# An antibody interface on an acyl carrier protein

The target was an acyl carrier protein from Burkholderiales, a member of a family that carries growing acyl chains during biosynthesis.

Target sequence: MDNHDKLRHAFTEVMKLDAARVTDALAYGEAPEWDSLAHMALVAELENAFGLMLDTEDIIAMSSVAEIRRILGRLGVQF

The binder was an antibody Fv, with residues numbered sequentially along each chain.

Starting heavy and light sequences: VH: QVQLQQPGADLVRPGVSVKLSCKASGYTFTLSAINWVKQRPGQGLEWIGMILTNNGSARLSQKFKDKATLTVDKSSSTAYMQLSSPTSEDSAVYYCARLERGPYKKIYWGQGTLVTVSA VL: DIVLTQSPASLTVSLGQRATISCRASKSVRIKSANALEWYQQKPGQPPKLLIYRASNLDSGIPARFSGSGSRTDFTLTINPVEADDVATYYCQQDLIYLKTFGGGTKLEIK

Modelled complex:
Amino acid sequence: MDNHDKLRHAFTEVMKLDAARVTDALAYGEAPEWDSLAHMALVAELENAFGLMLDTEDIIAMSSVAEIRRILGRLGVQF
Amino acid sequence: QVQLQQPGADLVRPGVSVKLSCKASGYTFTLSAINWVKQRPGQGLEWIGMILTNNGSARLSQKFKDKATLTVDKSSSTAYMQLSSPTSEDSAVYYCARLERGPYKKIYWGQGTLVTVSA
Amino acid sequence: DIVLTQSPASLTVSLGQRATISCRASKSVRIKSANALEWYQQKPGQPPKLLIYRASNLDSGIPARFSGSGSRTDFTLTINPVEADDVATYYCQQDLIYLKTFGGGTKLEIK
Repeated sequence: MDNHDKLRHAFTEVMKLDAARVTDALAYGEAPEWDSLAHMALVAELENAFGLMLDTEDIIAMSSVAEIRRILGRLGVQF
Repeated sequence: QVQLQQPGADLVRPGVSVKLSCKASGYTFTLSAINWVKQRPGQGLEWIGMILTNNGSARLSQKFKDKATLTVDKSSSTAYMQLSSPTSEDSAVYYCARLERGPYKKIYWGQGTLVTVSA
Repeated sequence: DIVLTQSPASLTVSLGQRATISCRASKSVRIKSANALEWYQQKPGQPPKLLIYRASNLDSGIPARFSGSGSRTDFTLTINPVEADDVATYYCQQDLIYLKTFGGGTKLEIK
């Protein structure tokens, strides 16, 4: 899978969302599927998919798909 | 419904690590996490950390990063918290609580284990 | 970490009166439209019992005389009218994202 597909797959796997709903606007607190438990599971899935260890500040900042792309990009993931 | 079983008490010698158990009765396909909470006698609640039941991914509060280790055994539906190098400051009731994913907050509490670290 | 400050530390009211408990967060616990703030009741020898989630939503089976309000950093639990069964300690908890913290608690007594 390319990196866009890996990111989308993490969301659909954790949150059981249709892939079309995984847009940059999708955000914590806007989608009922994205609660604190789902967020922790999402972080674990992203760490596994991209071979990363995310720190607390970055985990807290991952409040939308757009923010996740920005943070992963800073950590070397190419989109 | 999910019920959590914790031993009622555990007497511990200083410096001898202890492993507390939290056994869930019932099985669910939903995403869940086991939270651990400390309460010293007459004191408030402190969150220790949480662990995902599906894959064992854990996060601990900064205060407990060097004190506690969280694990799960999926085959027995049991979560564990190990306290390293116990001191009298670790004497407390330790609760486990299972948080399940859903549109409403679904949380199930164990009855707690009273840990007494002898002087 | 987000620090939650509860006030008062203890509160004595008469049966039938209103009890008001405050919880103030050192940082906003709101992301978008969600306030990640819960209220718990705890009686001696028992685990905590969830009353209110997301600042204002009553958990299943909790009497309507309990209510929660507030946003971002300032939150209130109201018990009106207070009944004998309400003698307990009340805690606020934030669960913004995954790092959770509790307030120091408020003991409610009836005179």

The target site combined a hydrophobic helical surface around Leu37, Met40 and Ala41, a loop bearing Tyr28, and a patch at Thr56, Ile59 and Ile60. Acidic residues such as Glu33, Asp35 and Glu47 lay around it. All structures and changes in binding described here came from calculation, not experiment.

## The CDR3 loops

Trial 1 made the light substitution Ile97Phe, at a CDR-L3 residue that lay against target Tyr28, His39 and Ile60. It was predicted to be neutral. Phenylalanine kept those partners and its backbone hydrogen-bonded to Tyr28, suggesting room for either hydrophobic shape. The starting design remained the current lead.

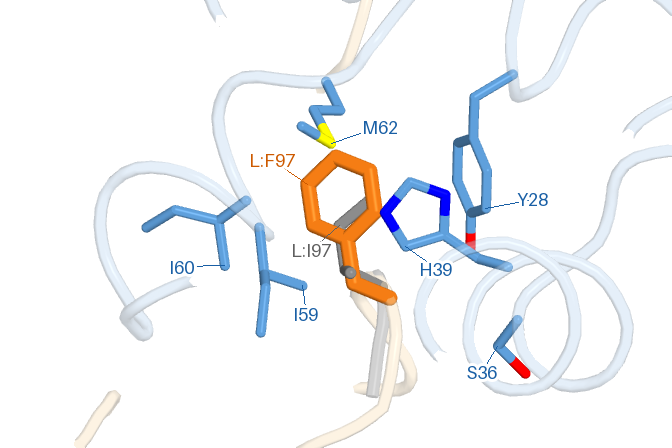
Light Ile97Phe near target Tyr28, His39 and Ile60, with the old side chain gray, the new one orange and the target blue. Throughout, dashed lines are the polar contacts of just the one model drawn; only those that persist from model to model count as bonds in the text.

Next door, light Tyr98 hydrogen-bonded to target Thr56 and rested on Ile59. Trial 2 removed its hydroxyl with Tyr98Phe. The calculation disfavored this substitution, and it was dropped. No reliable pose emerged, so the missing hydrogen bond was only a possible explanation.

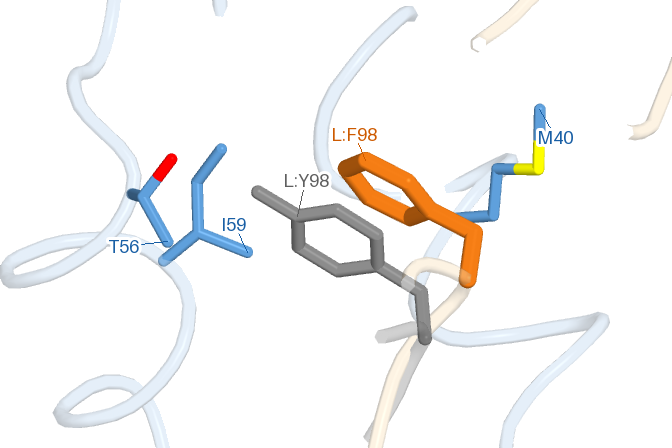
Light Tyr98Phe with target Met40, Thr56 and Ile59.

Trial 3 combined light Ile97Phe and Tyr98Phe with heavy Arg101His. In CDR-H3, Arg101 had contacted target Met15 and Glu33 and hydrogen-bonded to both backbones. The result was a predicted gain, and all three substitutions entered the current lead.

His101 retained both partners, though it hydrogen-bonded only to Glu33. Light Phe97 additionally reached target Ser63, Phe98 stayed on Ile59, and light Lys100 gained a hydrogen bond to target Ser36. Neither light substitution had helped alone, which pointed to histidine or to cooperation among the three, but histidine was never tested separately.

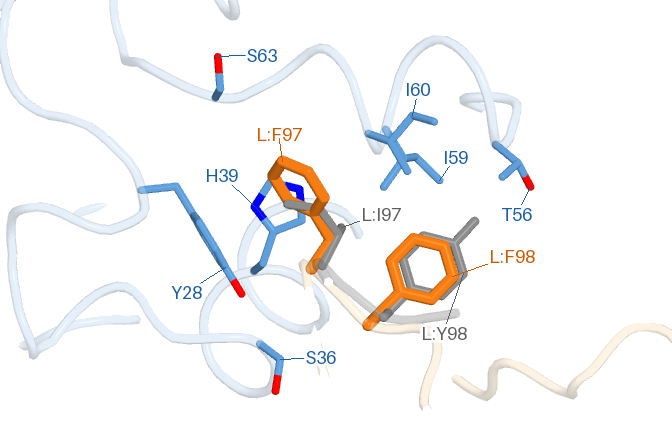
Light Ile97Phe and Tyr98Phe with target Tyr28, His39, Thr56, Ile59, Ile60 and Ser63.

## Light position 97 and the surrounding loops

Trial 4 introduced heavy Leu31Phe, heavy Leu52Phe and light Phe97Ser. Leu31 had covered target Leu37 and Ala41, Leu52 had covered Met40 and Ala41, and Phe97 had occupied the Tyr28 patch. A large predicted loss ruled the set out. The complex could not be modelled with confidence; crowding at the helix and lost hydrophobic surface near Tyr28 were both plausible causes.

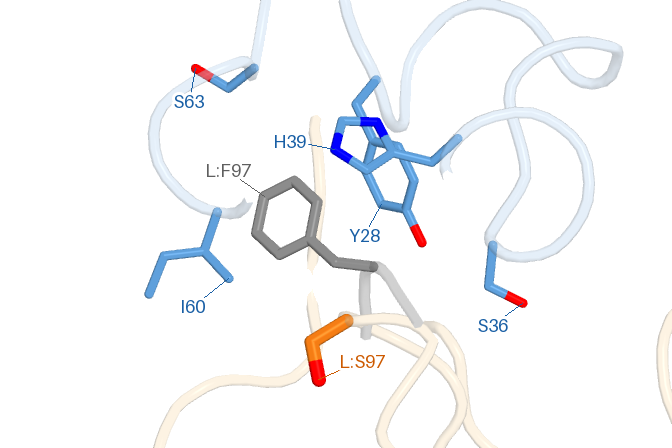
Light Phe97Ser laid onto the earlier design's pose, near target Tyr28, His39 and Ile60.

In trial 5, light Phe97Ala accompanied heavy Ala33Gly and light Arg54Ile. Ala33 had grazed target Leu37, while Arg54, in CDR-L2, had hydrogen-bonded to the backbone of target Pro32. The combination was predicted to be deleterious and was discarded.

Gly33 still grazed Leu37, Ile54 found no stable partner, and Ala97 kept only its backbone hydrogen bond. Heavy Leu31 left Leu37 and Ala41, and heavy Leu99 also left Leu37. New contacts, including a salt bridge from heavy Lys105 to target Asp35, apparently failed to compensate, although no single substitution could be blamed.

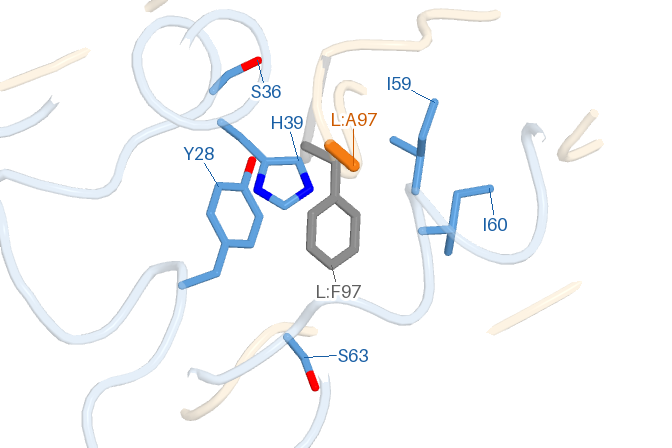
Light Phe97Ala with target Tyr28, His39, Ile60 and Ser63.

Trial 6 joined light Phe97Leu to light Leu96Ser and heavy Glu100Gly. The latter two replaced residues in marginal contact with target Tyr28 and Leu37, respectively. The calculation strongly disfavored the set, leaving the current lead unchanged. Without a dependable pose the cause was uncertain, but residues with little target contact may still support loop shape.

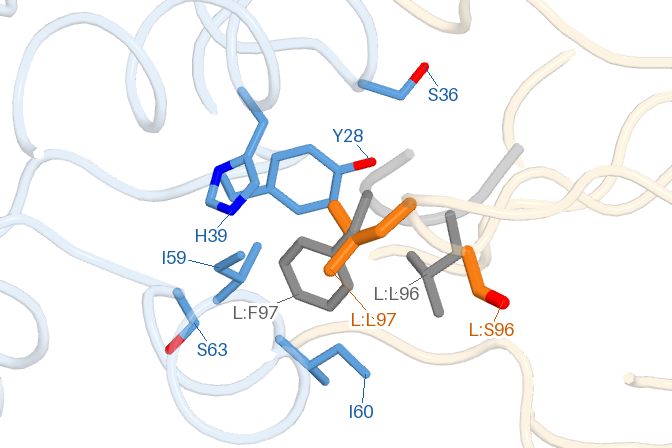
Light Phe97Leu and Leu96Ser near target Tyr28, His39 and Ile60.

Trial 7 isolated light Phe97Leu, replacing the ring that touched target Tyr28, His39, Ile60 and Ser63. Predicted binding was essentially unchanged, and phenylalanine stayed. Leucine held all those partners except Ser63, and its backbone hydrogen-bonded to Tyr28 and Ser36. The preceding loss therefore probably required one or both of the other substitutions.

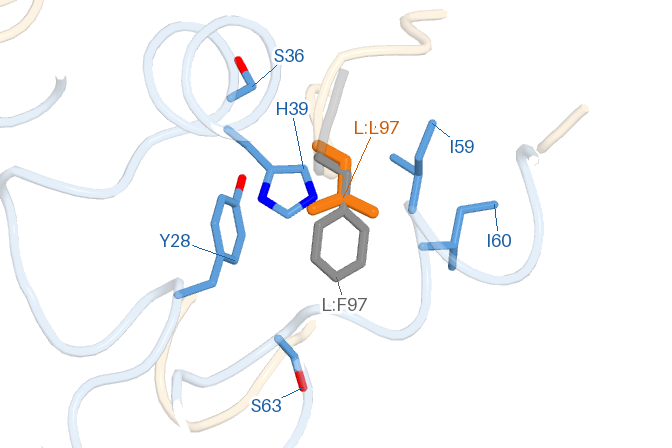
Light Phe97Leu with target Tyr28, Ser36, His39 and Ile60.

## CDR-L1 and CDR-H2

Light Ala36, in CDR-L1, had no persistent target contact before trial 8 enlarged it with Ala36Phe. The calculation was indifferent, so alanine was retained. The ring reached target Tyr28 and Gly29, and light Leu96 settled against Tyr28, showing that extra contact need not improve predicted binding.

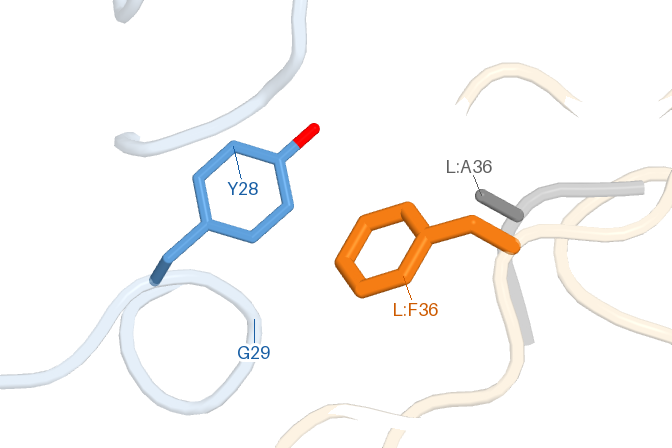
Light Ala36Phe beside target Tyr28 and Gly29.

Trial 9 tested heavy Leu52Gly, removing the CDR-H2 side chain that lay across target Met40 and Ala41. This brought a large predicted loss and was rejected. No convincing pose was obtained. Glycine probably left the hydrophobic helix uncovered, and may also have loosened the loop.

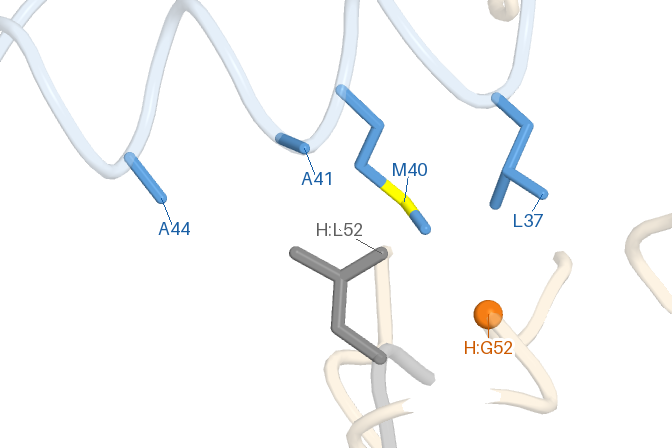
Heavy Leu52Gly with target Leu37, Met40, Ala41 and Ala44.

Light Ser33 only brushed target Gly29, and trial 10 replaced it through Ser33Val. The substitution was predicted to be neutral and was not kept. Valine made the same faint contact, consistent with a peripheral position where polarity mattered little.

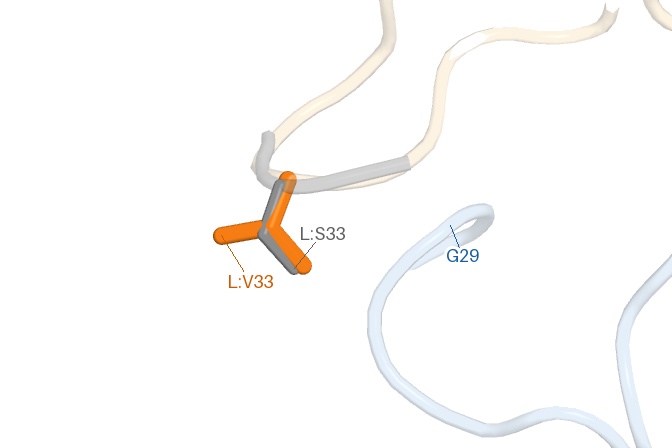
Light Ser33Val beside target Gly29.

Trial 11 returned to the leucine on target Met40 and Ala41 with heavy Leu52Met. A predicted loss followed, so leucine remained. Methionine contacted Leu37 instead, and light Phe98 picked up Met40. Heavy Arg59 lost its salt bridge to target Glu47, and light Lys100 its hydrogen bond to Ser36. Together with the glycine result, this suggested that the position needed leucine's branched shape as well as its hydrophobicity.

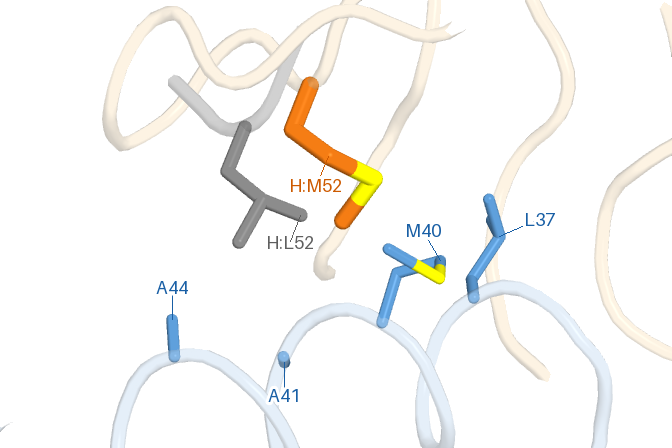
Heavy Leu52Met with target Leu37, Met40, Ala41 and Ala44.

In trial 12, light Ile31Ser shortened a CDR-L1 side chain resting on target Tyr28. The calculation favored it, and the variant became the current lead. Serine preserved the contact and added a hydrogen bond to the Tyr28 backbone. A small polar residue probably suited this loop because it could satisfy an exposed peptide group, which isoleucine's side chain could not.

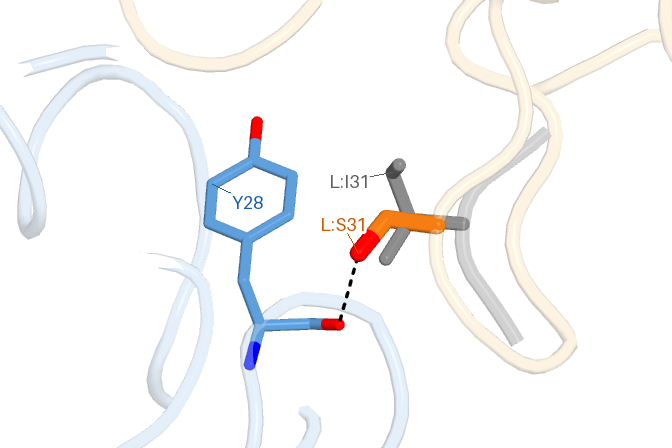
Light Ile31Ser beside target Tyr28.

## Around the target's Leu37 helix

Trial 13 examined heavy Ala33Gly alone, at the CDR-H1 position that skimmed target Leu37. It was predicted to be beneficial and joined the current lead. Glycine itself remained a marginal contact, but heavy Met50 now met Leu37, while heavy His101 lost contact with it. Removing the methyl group may have let the neighbors fit better around Leu37. The combined loss in trial 5 had given no sign of this benefit.

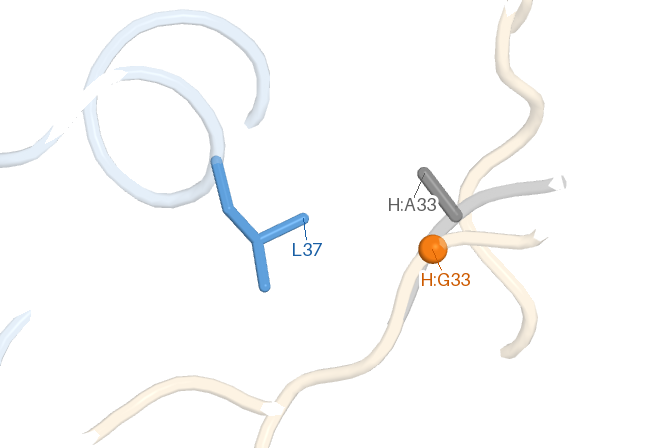
Heavy Ala33Gly beside target Leu37.

Trial 14 made heavy Gly33Asp, light Arg54Trp and light Asp95Val. Gly33 bordered target Leu37, and Arg54 now touched Pro32 and Asp35 only lightly. Asp95 hydrogen-bonded to target Ser36 and, through its backbone, to Tyr28. The set was predicted to be strongly deleterious and was abandoned. No trustworthy pose was available, but placing charge beside Leu37 and removing a polar partner of Ser36 could each have contributed.

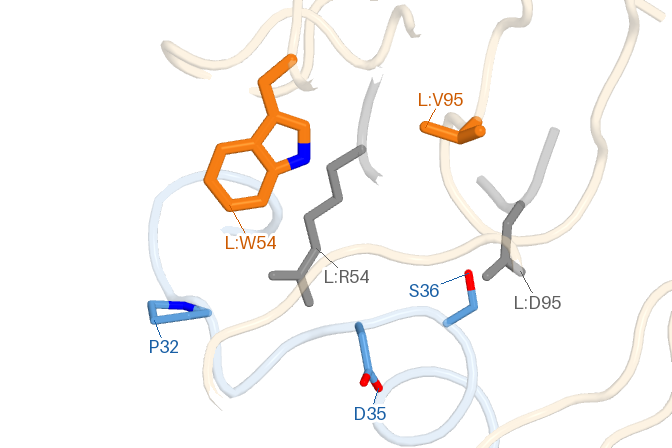
Light Asp95Val and Arg54Trp with target Pro32, Asp35 and Ser36.

Trial 15 altered the same light positions with Arg54Tyr and Asp95Phe, and added heavy His101Arg at the contact with target Met15 and Glu33. The calculation strongly disfavored the variant, and the current lead stood. Its pose was also unresolved. As in trial 14, light Arg54 and Asp95 had both been replaced, so the loss could not be assigned to the restored heavy arginine.

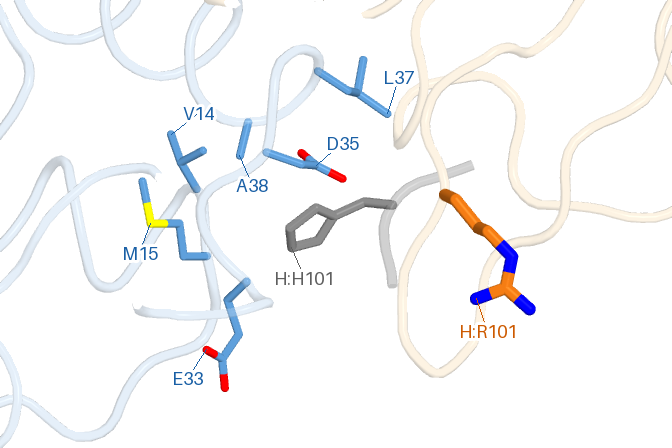
Heavy His101Arg laid onto the earlier design's pose, near target Met15, Glu33 and Asp35.

Trial 16 combined heavy Leu31Ile, light Lys32Tyr and light Phe97Trp. The old residues had contacted target Leu37 and Ala41, Ala27 and Glu30, and the Tyr28 patch, respectively. The outcome was a large predicted loss, and none was adopted.

Trp97 preserved phenylalanine's contacts, but Ile31 only grazed Leu37 and Tyr32 kept only Glu30. Heavy Leu99 left Leu37, and heavy His101 lost Met15 and its hydrogen bond to Glu33. Heavy Glu100 gained Leu37, light Phe98 gained Met40, and heavy Lys105 paired with Asp35. The interface seemed to have shifted unfavorably, with no single cause isolated.

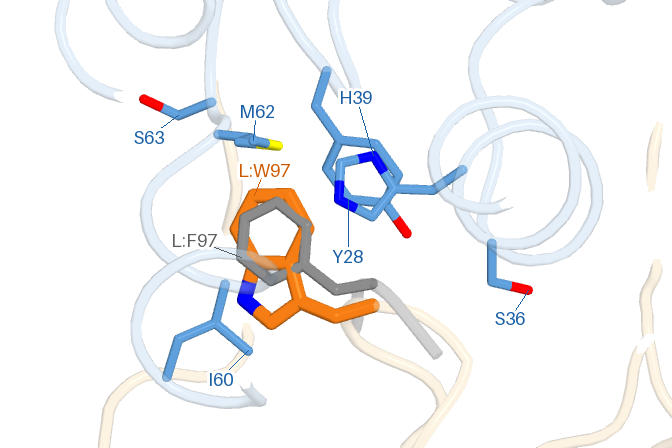
Light Phe97Trp with target Tyr28, His39, Ile60 and Ser63.

## The assembled interface

The best design came from trial 13, carrying heavy Ala33Gly and Arg101His with light Ile31Ser, Ile97Phe and Tyr98Phe. It showed a large predicted gain over the start, and its interface was modelled with confidence.

Final heavy and light sequences: VH: QVQLQQPGADLVRPGVSVKLSCKASGYTFTLSGINWVKQRPGQGLEWIGMILTNNGSARLSQKFKDKATLTVDKSSSTAYMQLSSPTSEDSAVYYCARLEHGPYKKIYWGQGTLVTVSA VL: DIVLTQSPASLTVSLGQRATISCRASKSVRSKSANALEWYQQKPGQPPKLLIYRASNLDSGIPARFSGSGSRTDFTLTINPVEADDVATYYCQQDLFFLKTFGGGTKLEIK

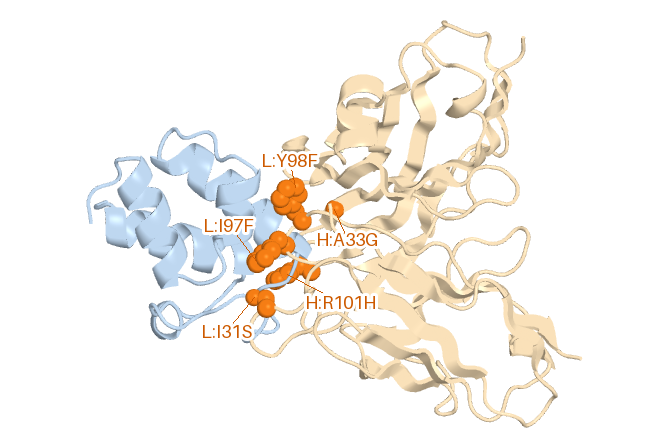
The final complex, with the target pale blue, the binder pale orange and side chains that differ from the start shown as orange spheres.

The predictions favored close hydrophobic coverage of target Leu37, Met40 and Ala41, supplied by heavy Leu31, Met50, Leu52 and Leu99. Leucine was preferred at heavy 52 and glycine at heavy 33. At the edges, heavy Arg59 paired with target Glu47, and heavy His101 met Met15 and Glu33.

Around target Tyr28, the calculation favored a small polar residue at light 31 and accepted isoleucine, leucine or phenylalanine at light 97. Light Asp95 and Lys100 supplied polar partners for target Ser36. Light Phe98 covered Thr56 and Ile59, but was favored only in combination.

The clearest substitutions to avoid were glycine and methionine at heavy 52. Shrinking light 97 to alanine or serine, or replacing light Arg54 and Asp95 with hydrophobic or aromatic residues, also accompanied predicted losses, though only within combinations. Added hydrophobic bulk at light 33 or 36 offered no predicted advantage.